# Designing a minibinder against a tyrosine phosphatase domain protein

The target is the tyrosine specific protein phosphatases domain-containing protein from Candidatus Rokubacteria bacterium.

Target sequence: MVTIAHPALPPEGRLICGPRPLRPFREGVAALVELGVSTIACLLDDHEMPAELVAAYETAALEIVRFQIPDCGRPASAGALSAFLDDLLLRLRRRETIYLHCVAGLGRTGTVLACLLKTAGAPGDPVGLVRAIYDARALETEEQQRFARTFVPATRPSSAGGASSGRGDRLGAGS

Starting binder sequence: MPRVSAHGIFYFIERAGFEGDLEDALEIAVYHLEKVRRGEAPPLTEEDYRLLREIAERATSPEERELAEEIRRLMEELQ

Structure prediction before any mutation:
Amino acid sequence: MVTIAHPALPPEGRLICGPRPLRPFREGVAALVELGVSTIACLLDDHEMPAELVAAYETAALEIVRFQIPDCGRPASAGALSAFLDDLLLRLRRRETIYLHCVAGLGRTGTVLACLLKTAGAPGDPVGLVRAIYDARALETEEQQRFARTFVPATRPSSAGGASSGRGDRLGAGS
Amino acid sequence: MPRVSAHGIFYFIERAGFEGDLEDALEIAVYHLEKVRRGEAPPLTEEDYRLLREIAERATSPEERELAEEIRRLMEELQ
Repeated sequence: MVTIAHPALPPEGRLICGPRPLRPFREGVAALVELGVSTIACLLDDHEMPAELVAAYETAALEIVRFQIPDCGRPASAGALSAFLDDLLLRLRRRETIYLHCVAGLGRTGTVLACLLKTAGAPGDPVGLVRAIYDARALETEEQQRFARTFVPATRPSSAGGASSGRGDRLGAGS
Repeated sequence: MPRVSAHGIFYFIERAGFEGDLEDALEIAVYHLEKVRRGEAPPLTEEDYRLLREIAERATSPEERELAEEIRRLMEELQ
């Protein structure tokens, strides 16, 4: 598990990334609680999310925010991803501690983290950034790397800073 | 000695299989092998095959043995 340190992220909260908890889930989930985690940002699909893990998160009073991504895949909708990332940034501004995970914490977690950092206004190559500050093995597939590099954060009126450094203006941001 | 795996999923499978719950590792392994068979994940490395054989050999419960049999079947289909 790694606490993500980057000046683009809201300083009020904490973002922690890593793997899915191992069985027995009680101890793994207790470790997240000890770190101050209040929100689980879960990227698992249904096959990867045992009912016992859901129960352990709920018993620990952790809020589960789900955004399913196929393993070795990428987000199906850039618009749905943008909404998810905006929610995470809002939660960080509200002083939440978020645990963002998939199974291994490398491919899908790395992809979402890269897109989150872009959305928060981090400049430069998002793949190289995530590999430097989180894990050198992150974003395992060329498709994930390409998605993160080409992802354009949604432009919001009044405070979508950094969007102009992306390729072109955001088009069709409605819907 | 870089243990070069096709995916980070195999680092999780290894940890779960030896440090955690074997059934957990076997379930994730079956799910991932199905993706490899469908061409939705990269081909396995020799080290990936070796890991899968090792964790499948550790199966003891009926649930674990069913998953281990599926893993062996999928590996044979992939070579």

All structures and effects on binding described here are computed predictions, not laboratory measurements.

## The binder's first helix

In trial 1, predicted binding by the F12->S/A16->L variant falls far behind that of the parent sequence, meaning the best design so far. Binder F12 rests against target R20, L22, V103 and A104, while binder A16 only grazes target L22. The variant cannot be placed reliably on the target. Losing a large ring from a mostly nonpolar patch is a plausible cause, but the two edits are not tested separately. Neither is kept.

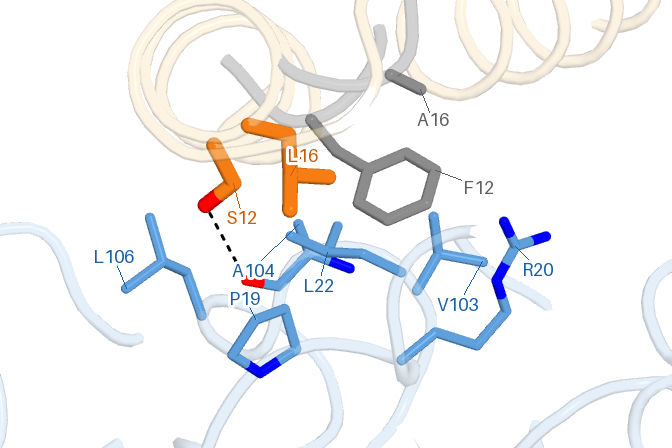
F12->S/A16->L, with old side chains in gray, new ones in orange, and target residues including R20, L22, V103 and A104 in blue. These views use one predicted model apiece and draw its polar contacts as dashes; a bond that most other predictions lack is treated as absent in the text.

In trial 2, I9->Q yields a binder predicted to be looser than the parent sequence. Binder I9 lies against target V103, and with glutamine no dependable binding position emerges. A polar amide is probably a poor partner for valine's hydrocarbon side chain, so I9 stays.

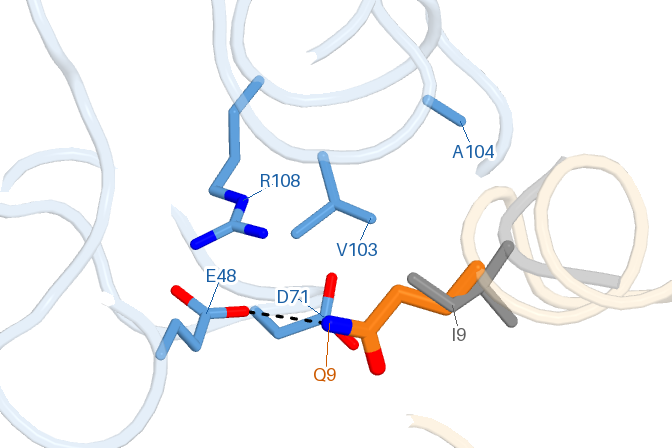
I9->Q, shown with target E48, D71, V103, A104 and R108.

## The binder's loops and second helix

Trial 3 changes the binder by D21->N, and what follows is an impairment of predicted binding. Both aspartate and asparagine at this loop position lean on target R23, but in the variant binder F12 loses contact with target R20. The edit preserves size while removing a negative charge, which suggests that attraction to the arginine matters even without a salt bridge. It is discarded.

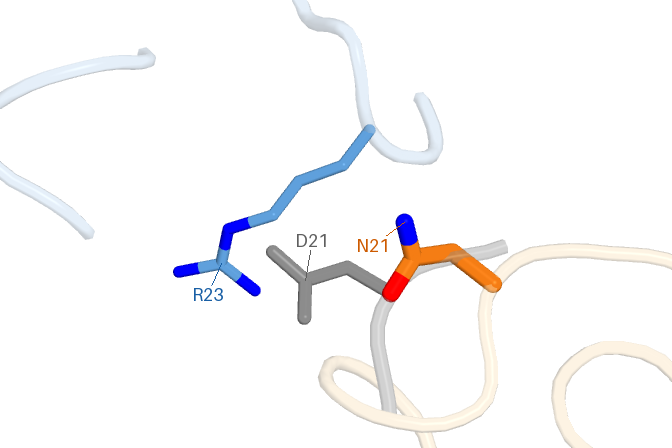
D21->N, shown with target R23.

Trial 4 examines H7->R/D21->W, and modelled binding is diminished. In the parent sequence, H7 touches target C72 and hydrogen bonds to target E140, while binder D21 meets target R23. The variant's placement is too uncertain to assign contacts. Both side chains grow and a negative charge near the arginine disappears, so either edit could be responsible. Both are dropped.

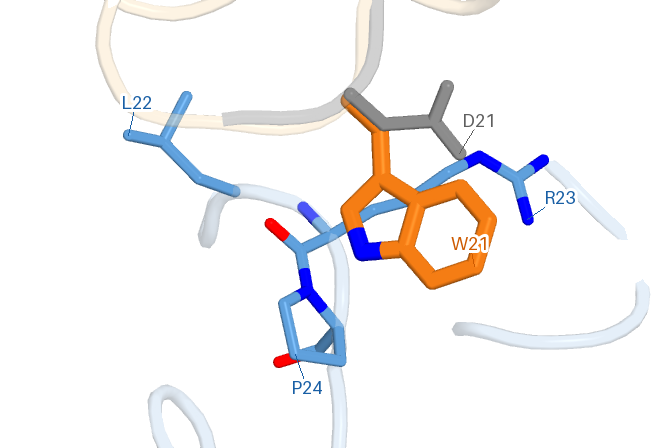
D21->W, with the variant laid onto the earlier design's pose beside target L22, R23 and P24.

With D24->W/Y31->L introduced in trial 5, predicted affinity falls sharply. In the binder's second helix, D24 forms a salt bridge with target R20 and rests on target R23. Binder Y31 hydrogen bonds to target D45 and lies against target H47 and E48. No reliable complex is found for the variant. The new side chains cannot reproduce those polar bonds, although this pair alone cannot show which loss matters. The parent sequence stands.

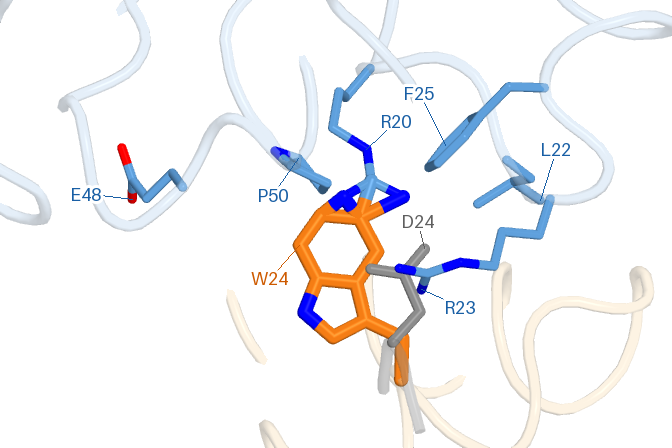
D24->W, shown with target residues including R20, L22, R23 and F25.

In trial 6, computed binding by the D21->E variant surpasses that of the parent sequence. Aspartate touches only target R23, whereas glutamate reaches target P24 as well. One extra methylene seems to extend the contact while preserving the charge that asparagine removes. In this design, binder D24 forms salt bridges with both R20 and R23 of the target. E21 is carried forward.

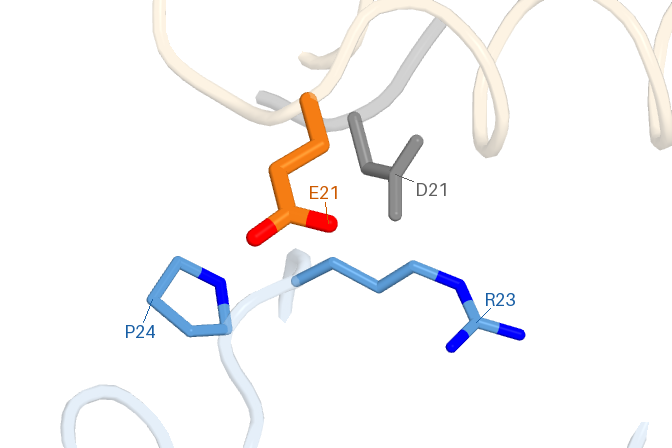
D21->E, shown with target R23 and P24.

## Binder position 24 and the target's arginines

In trial 7, D24->F, applied to the new parent sequence, yields a much looser binder in the prediction. Besides its salt bridges, binder D24 nestles against target R23 and hydrogen bonds to that residue's backbone. With phenylalanine, the binder has no trustworthy placement. An uncharged ring can supply neither the ion pairs nor that hydrogen bond, which probably explains the loss. The edit is rejected.

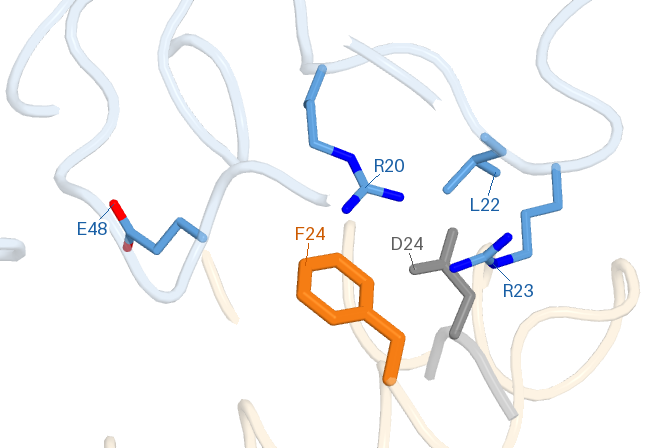
D24->F, shown with target R20, L22, R23 and E48.

Trial 8 changes the binder by D24->E, and the expected result is weaker binding. Glutamate still pairs with target R20 and R23, but the hydrogen bond to the R23 backbone is gone. Elsewhere, binder H7 leaves target C72, binder E21 leaves target P24, and binder E27 loses its salt bridge with target R23. Charge alone appears insufficient: the same lengthening that helps at position 21 seems to disturb the fit here. D24 remains.

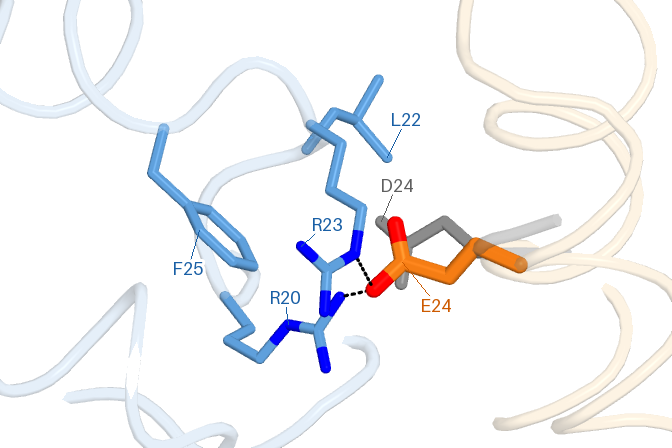
D24->E, shown with target R20, L22, R23 and F25.

Trial 9 examines D24->R, which greatly diminishes predicted binding. The aspartate that pairs with target R20 and R23 gives way to a long, positive side chain, and no convincing complex results. Repulsion between like charges is a likely cause, perhaps compounded by crowding. The parent sequence is unchanged.

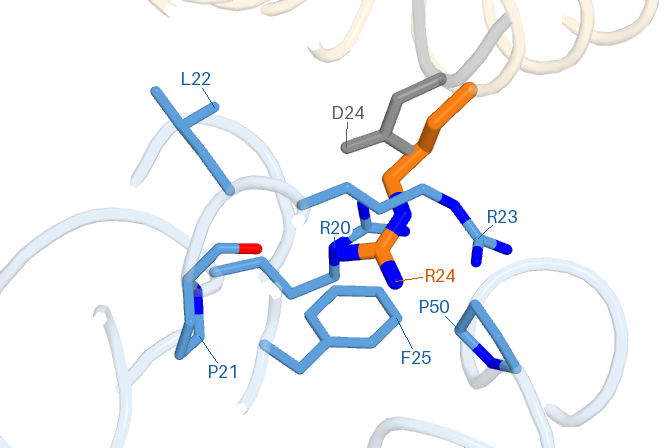
D24->R, with the variant laid onto the earlier design's pose near target R20, P21, L22 and R23.

## The target's acidic residues

With Y31->R introduced in trial 10, the binder's computed affinity rises. Tyrosine's hydrogen bond to target D45 and its contacts with target H47 and E48 give way to an arginine that merely brushes H47, so the local contacts do not explain the gain.

Elsewhere, binder F12 gains contact with target P19, binder E21 makes a backbone-to-backbone hydrogen bond with target R23, and binder K35 forms a salt bridge with target D71. Binder E27 loses its salt bridge with target R23, and binder H32 its hydrogen bond to target D71. The benefit may come from this rearrangement, or from added positive charge near an acidic surface. R31 joins the parent sequence.

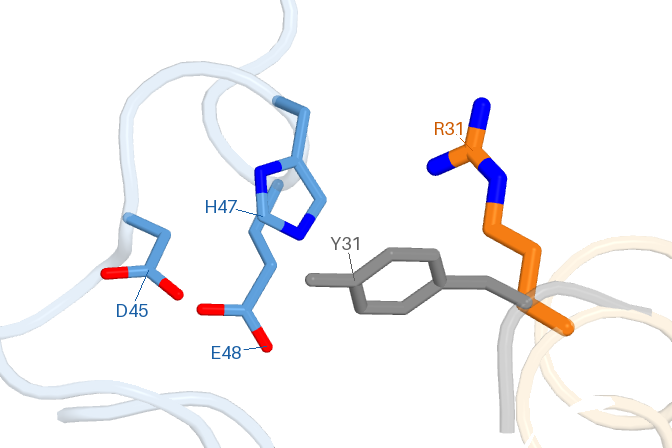
Y31->R, shown with target D45, H47 and E48.

In trial 11, the H7->S/H32->R variant is predicted to bind better than the parent sequence. Binder H7, which by now touches only target C72, becomes a serine that hydrogen bonds to target E140. Binder H32, in glancing contact with target D71 and C72, becomes an arginine that forms a salt bridge with D71. Binder K35 gives up its own bridge to that aspartate but still rests against it. A hydroxyl donor and a positive guanidinium group both suit carboxylates, so either edit or both could contribute. They are carried forward together.

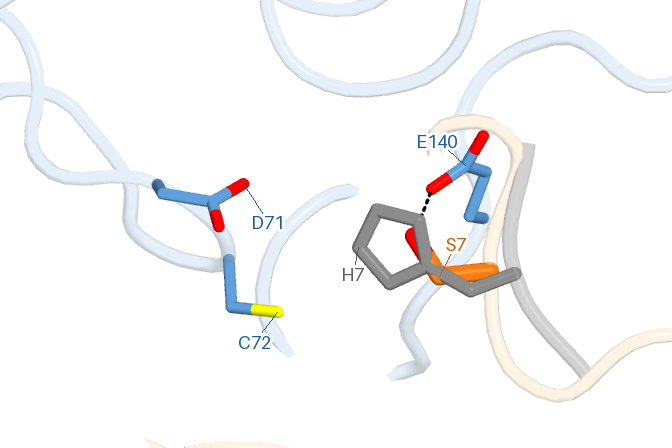
H7->S, shown with target D71, C72 and E140.

## Target R20 and its nonpolar neighbours

In trial 12, D24->F, applied to this updated parent sequence, yields a far looser binder in the model. The ring lies against target R20, the aspartate's salt bridges to target R20 and R23 vanish, and the binder shifts position. Binder E19 now touches target L22. Binder E21 leaves target P24, gaining a salt bridge with target R20 and a hydrogen bond to the backbone of target R23. These new contacts apparently cannot replace the aspartate's anchoring, and the edit is again set aside.

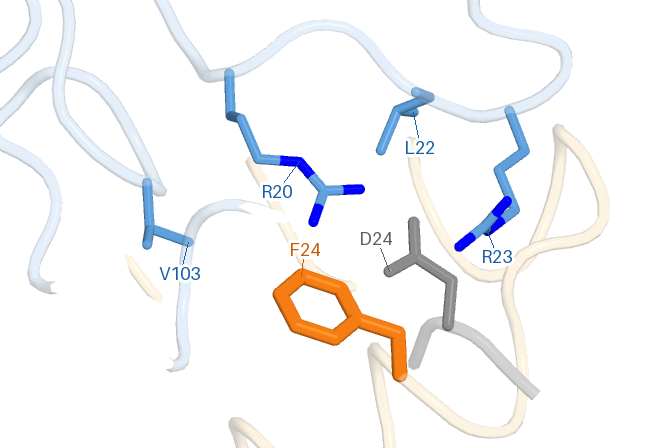
D24->F, shown with target R20, L22, R23 and V103.

Trial 13 changes the binder by F12->W/R32->K, and a severe impairment of predicted binding follows. In the parent sequence, F12 sits among target P19, R20, L22, V103 and A104, and binder R32 pairs with target D71. The variant has no well-defined position on the target. Tryptophan may be too bulky, or lysine may lack arginine's reach and bonding geometry, but their effects cannot be separated. Neither edit is retained.

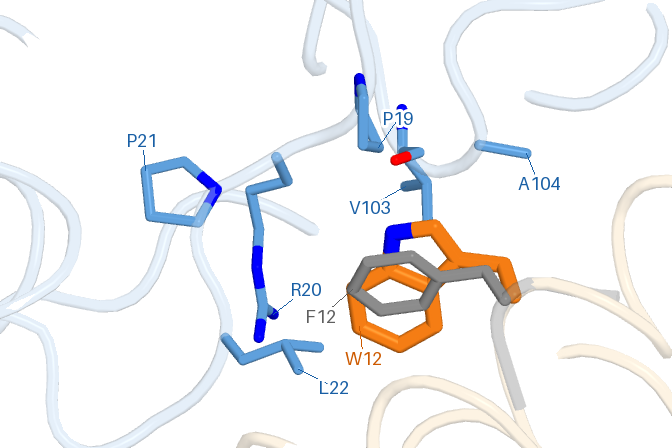
F12->W, with the variant laid onto the earlier design's pose near target P19, R20, L22, V103 and A104.

## The first helix against target R137 and V103

Trial 14 examines Y11->E, and modelled binding is essentially unaffected. Binder Y11 lies against target R137, while glutamate forms a salt bridge with it. Binder R32 also gains a salt bridge with target E140. The new ion pairs may only offset the lost ring contact and the cost of stripping water from charged groups. With no clear gain, the parent sequence keeps Y11.

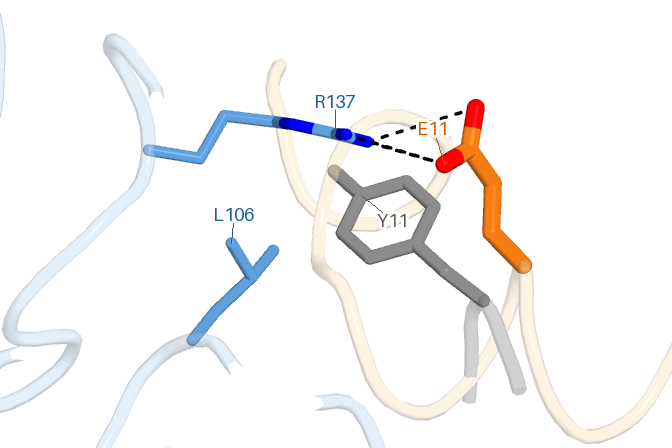
Y11->E, shown with target L106 and R137.

With I9->T introduced in trial 15, expected affinity falls. Isoleucine's contact with target V103 is lost, and the threonine instead makes a backbone hydrogen bond to target E140. Threonine is branched like isoleucine, but smaller and more polar. Together with the glutamine result, this suggests that the position needs enough nonpolar surface to cover the valine. I9 is kept.

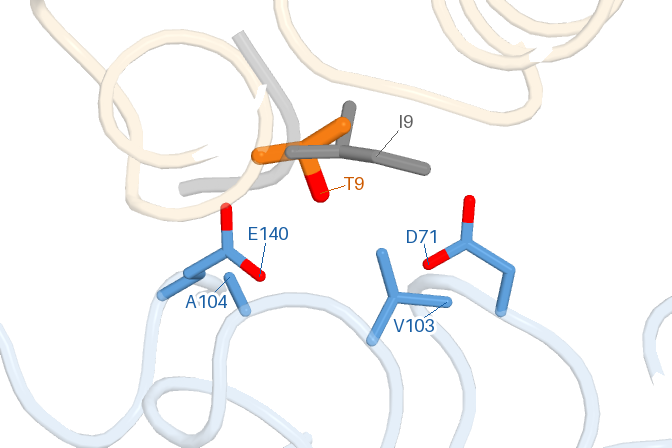
I9->T, shown with target D71, V103, A104 and E140.

## The whole interface

The best design comes from trial 11 and carries H7->S/D21->E/Y31->R/H32->R. It is predicted to bind far better than the starting binder, and its interface is modelled with confidence.

Final binder sequence: MPRVSASGIFYFIERAGFEGELEDALEIAVRRLEKVRRGEAPPLTEEDYRLLREIAERATSPEERELAEEIRRLMEELQ

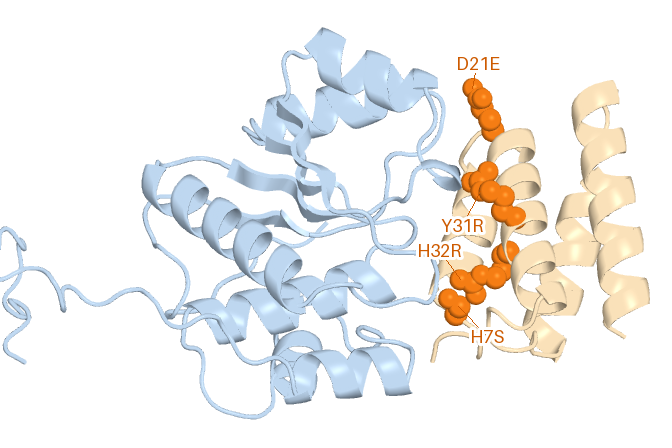
The whole final complex, with the target in pale blue, the binder in pale orange, and side chains that differ from the start as orange spheres.

The predictions favor a binder with nonpolar contacts on its first helix and complementary charges around them. Binder I9 covers target V103, and binder F12 occupies the patch formed by target P19, R20, L22, V103 and A104. Polar replacements at position 9 are best avoided. Phenylalanine is the safest choice at position 12, although its alternatives appear only in paired edits. Binder position 11 is more tolerant, accepting tyrosine or glutamate against target R137.

The clearest preference is for aspartate at binder position 24, paired with target R20 and R23. An aromatic ring or a positive charge there is strongly disfavored, and even glutamate fares worse. At binder position 21, beside target R23 and P24, the longer glutamate is preferred to aspartate, and neutral asparagine is disfavored.

Toward the target's acidic residues, the predictions favor arginine over tyrosine at binder position 31, despite its minimal direct contact. They also favor binder S7 and R32 as a pair, offering a small hydrogen bond donor to target E140 and a positive side chain to target D71.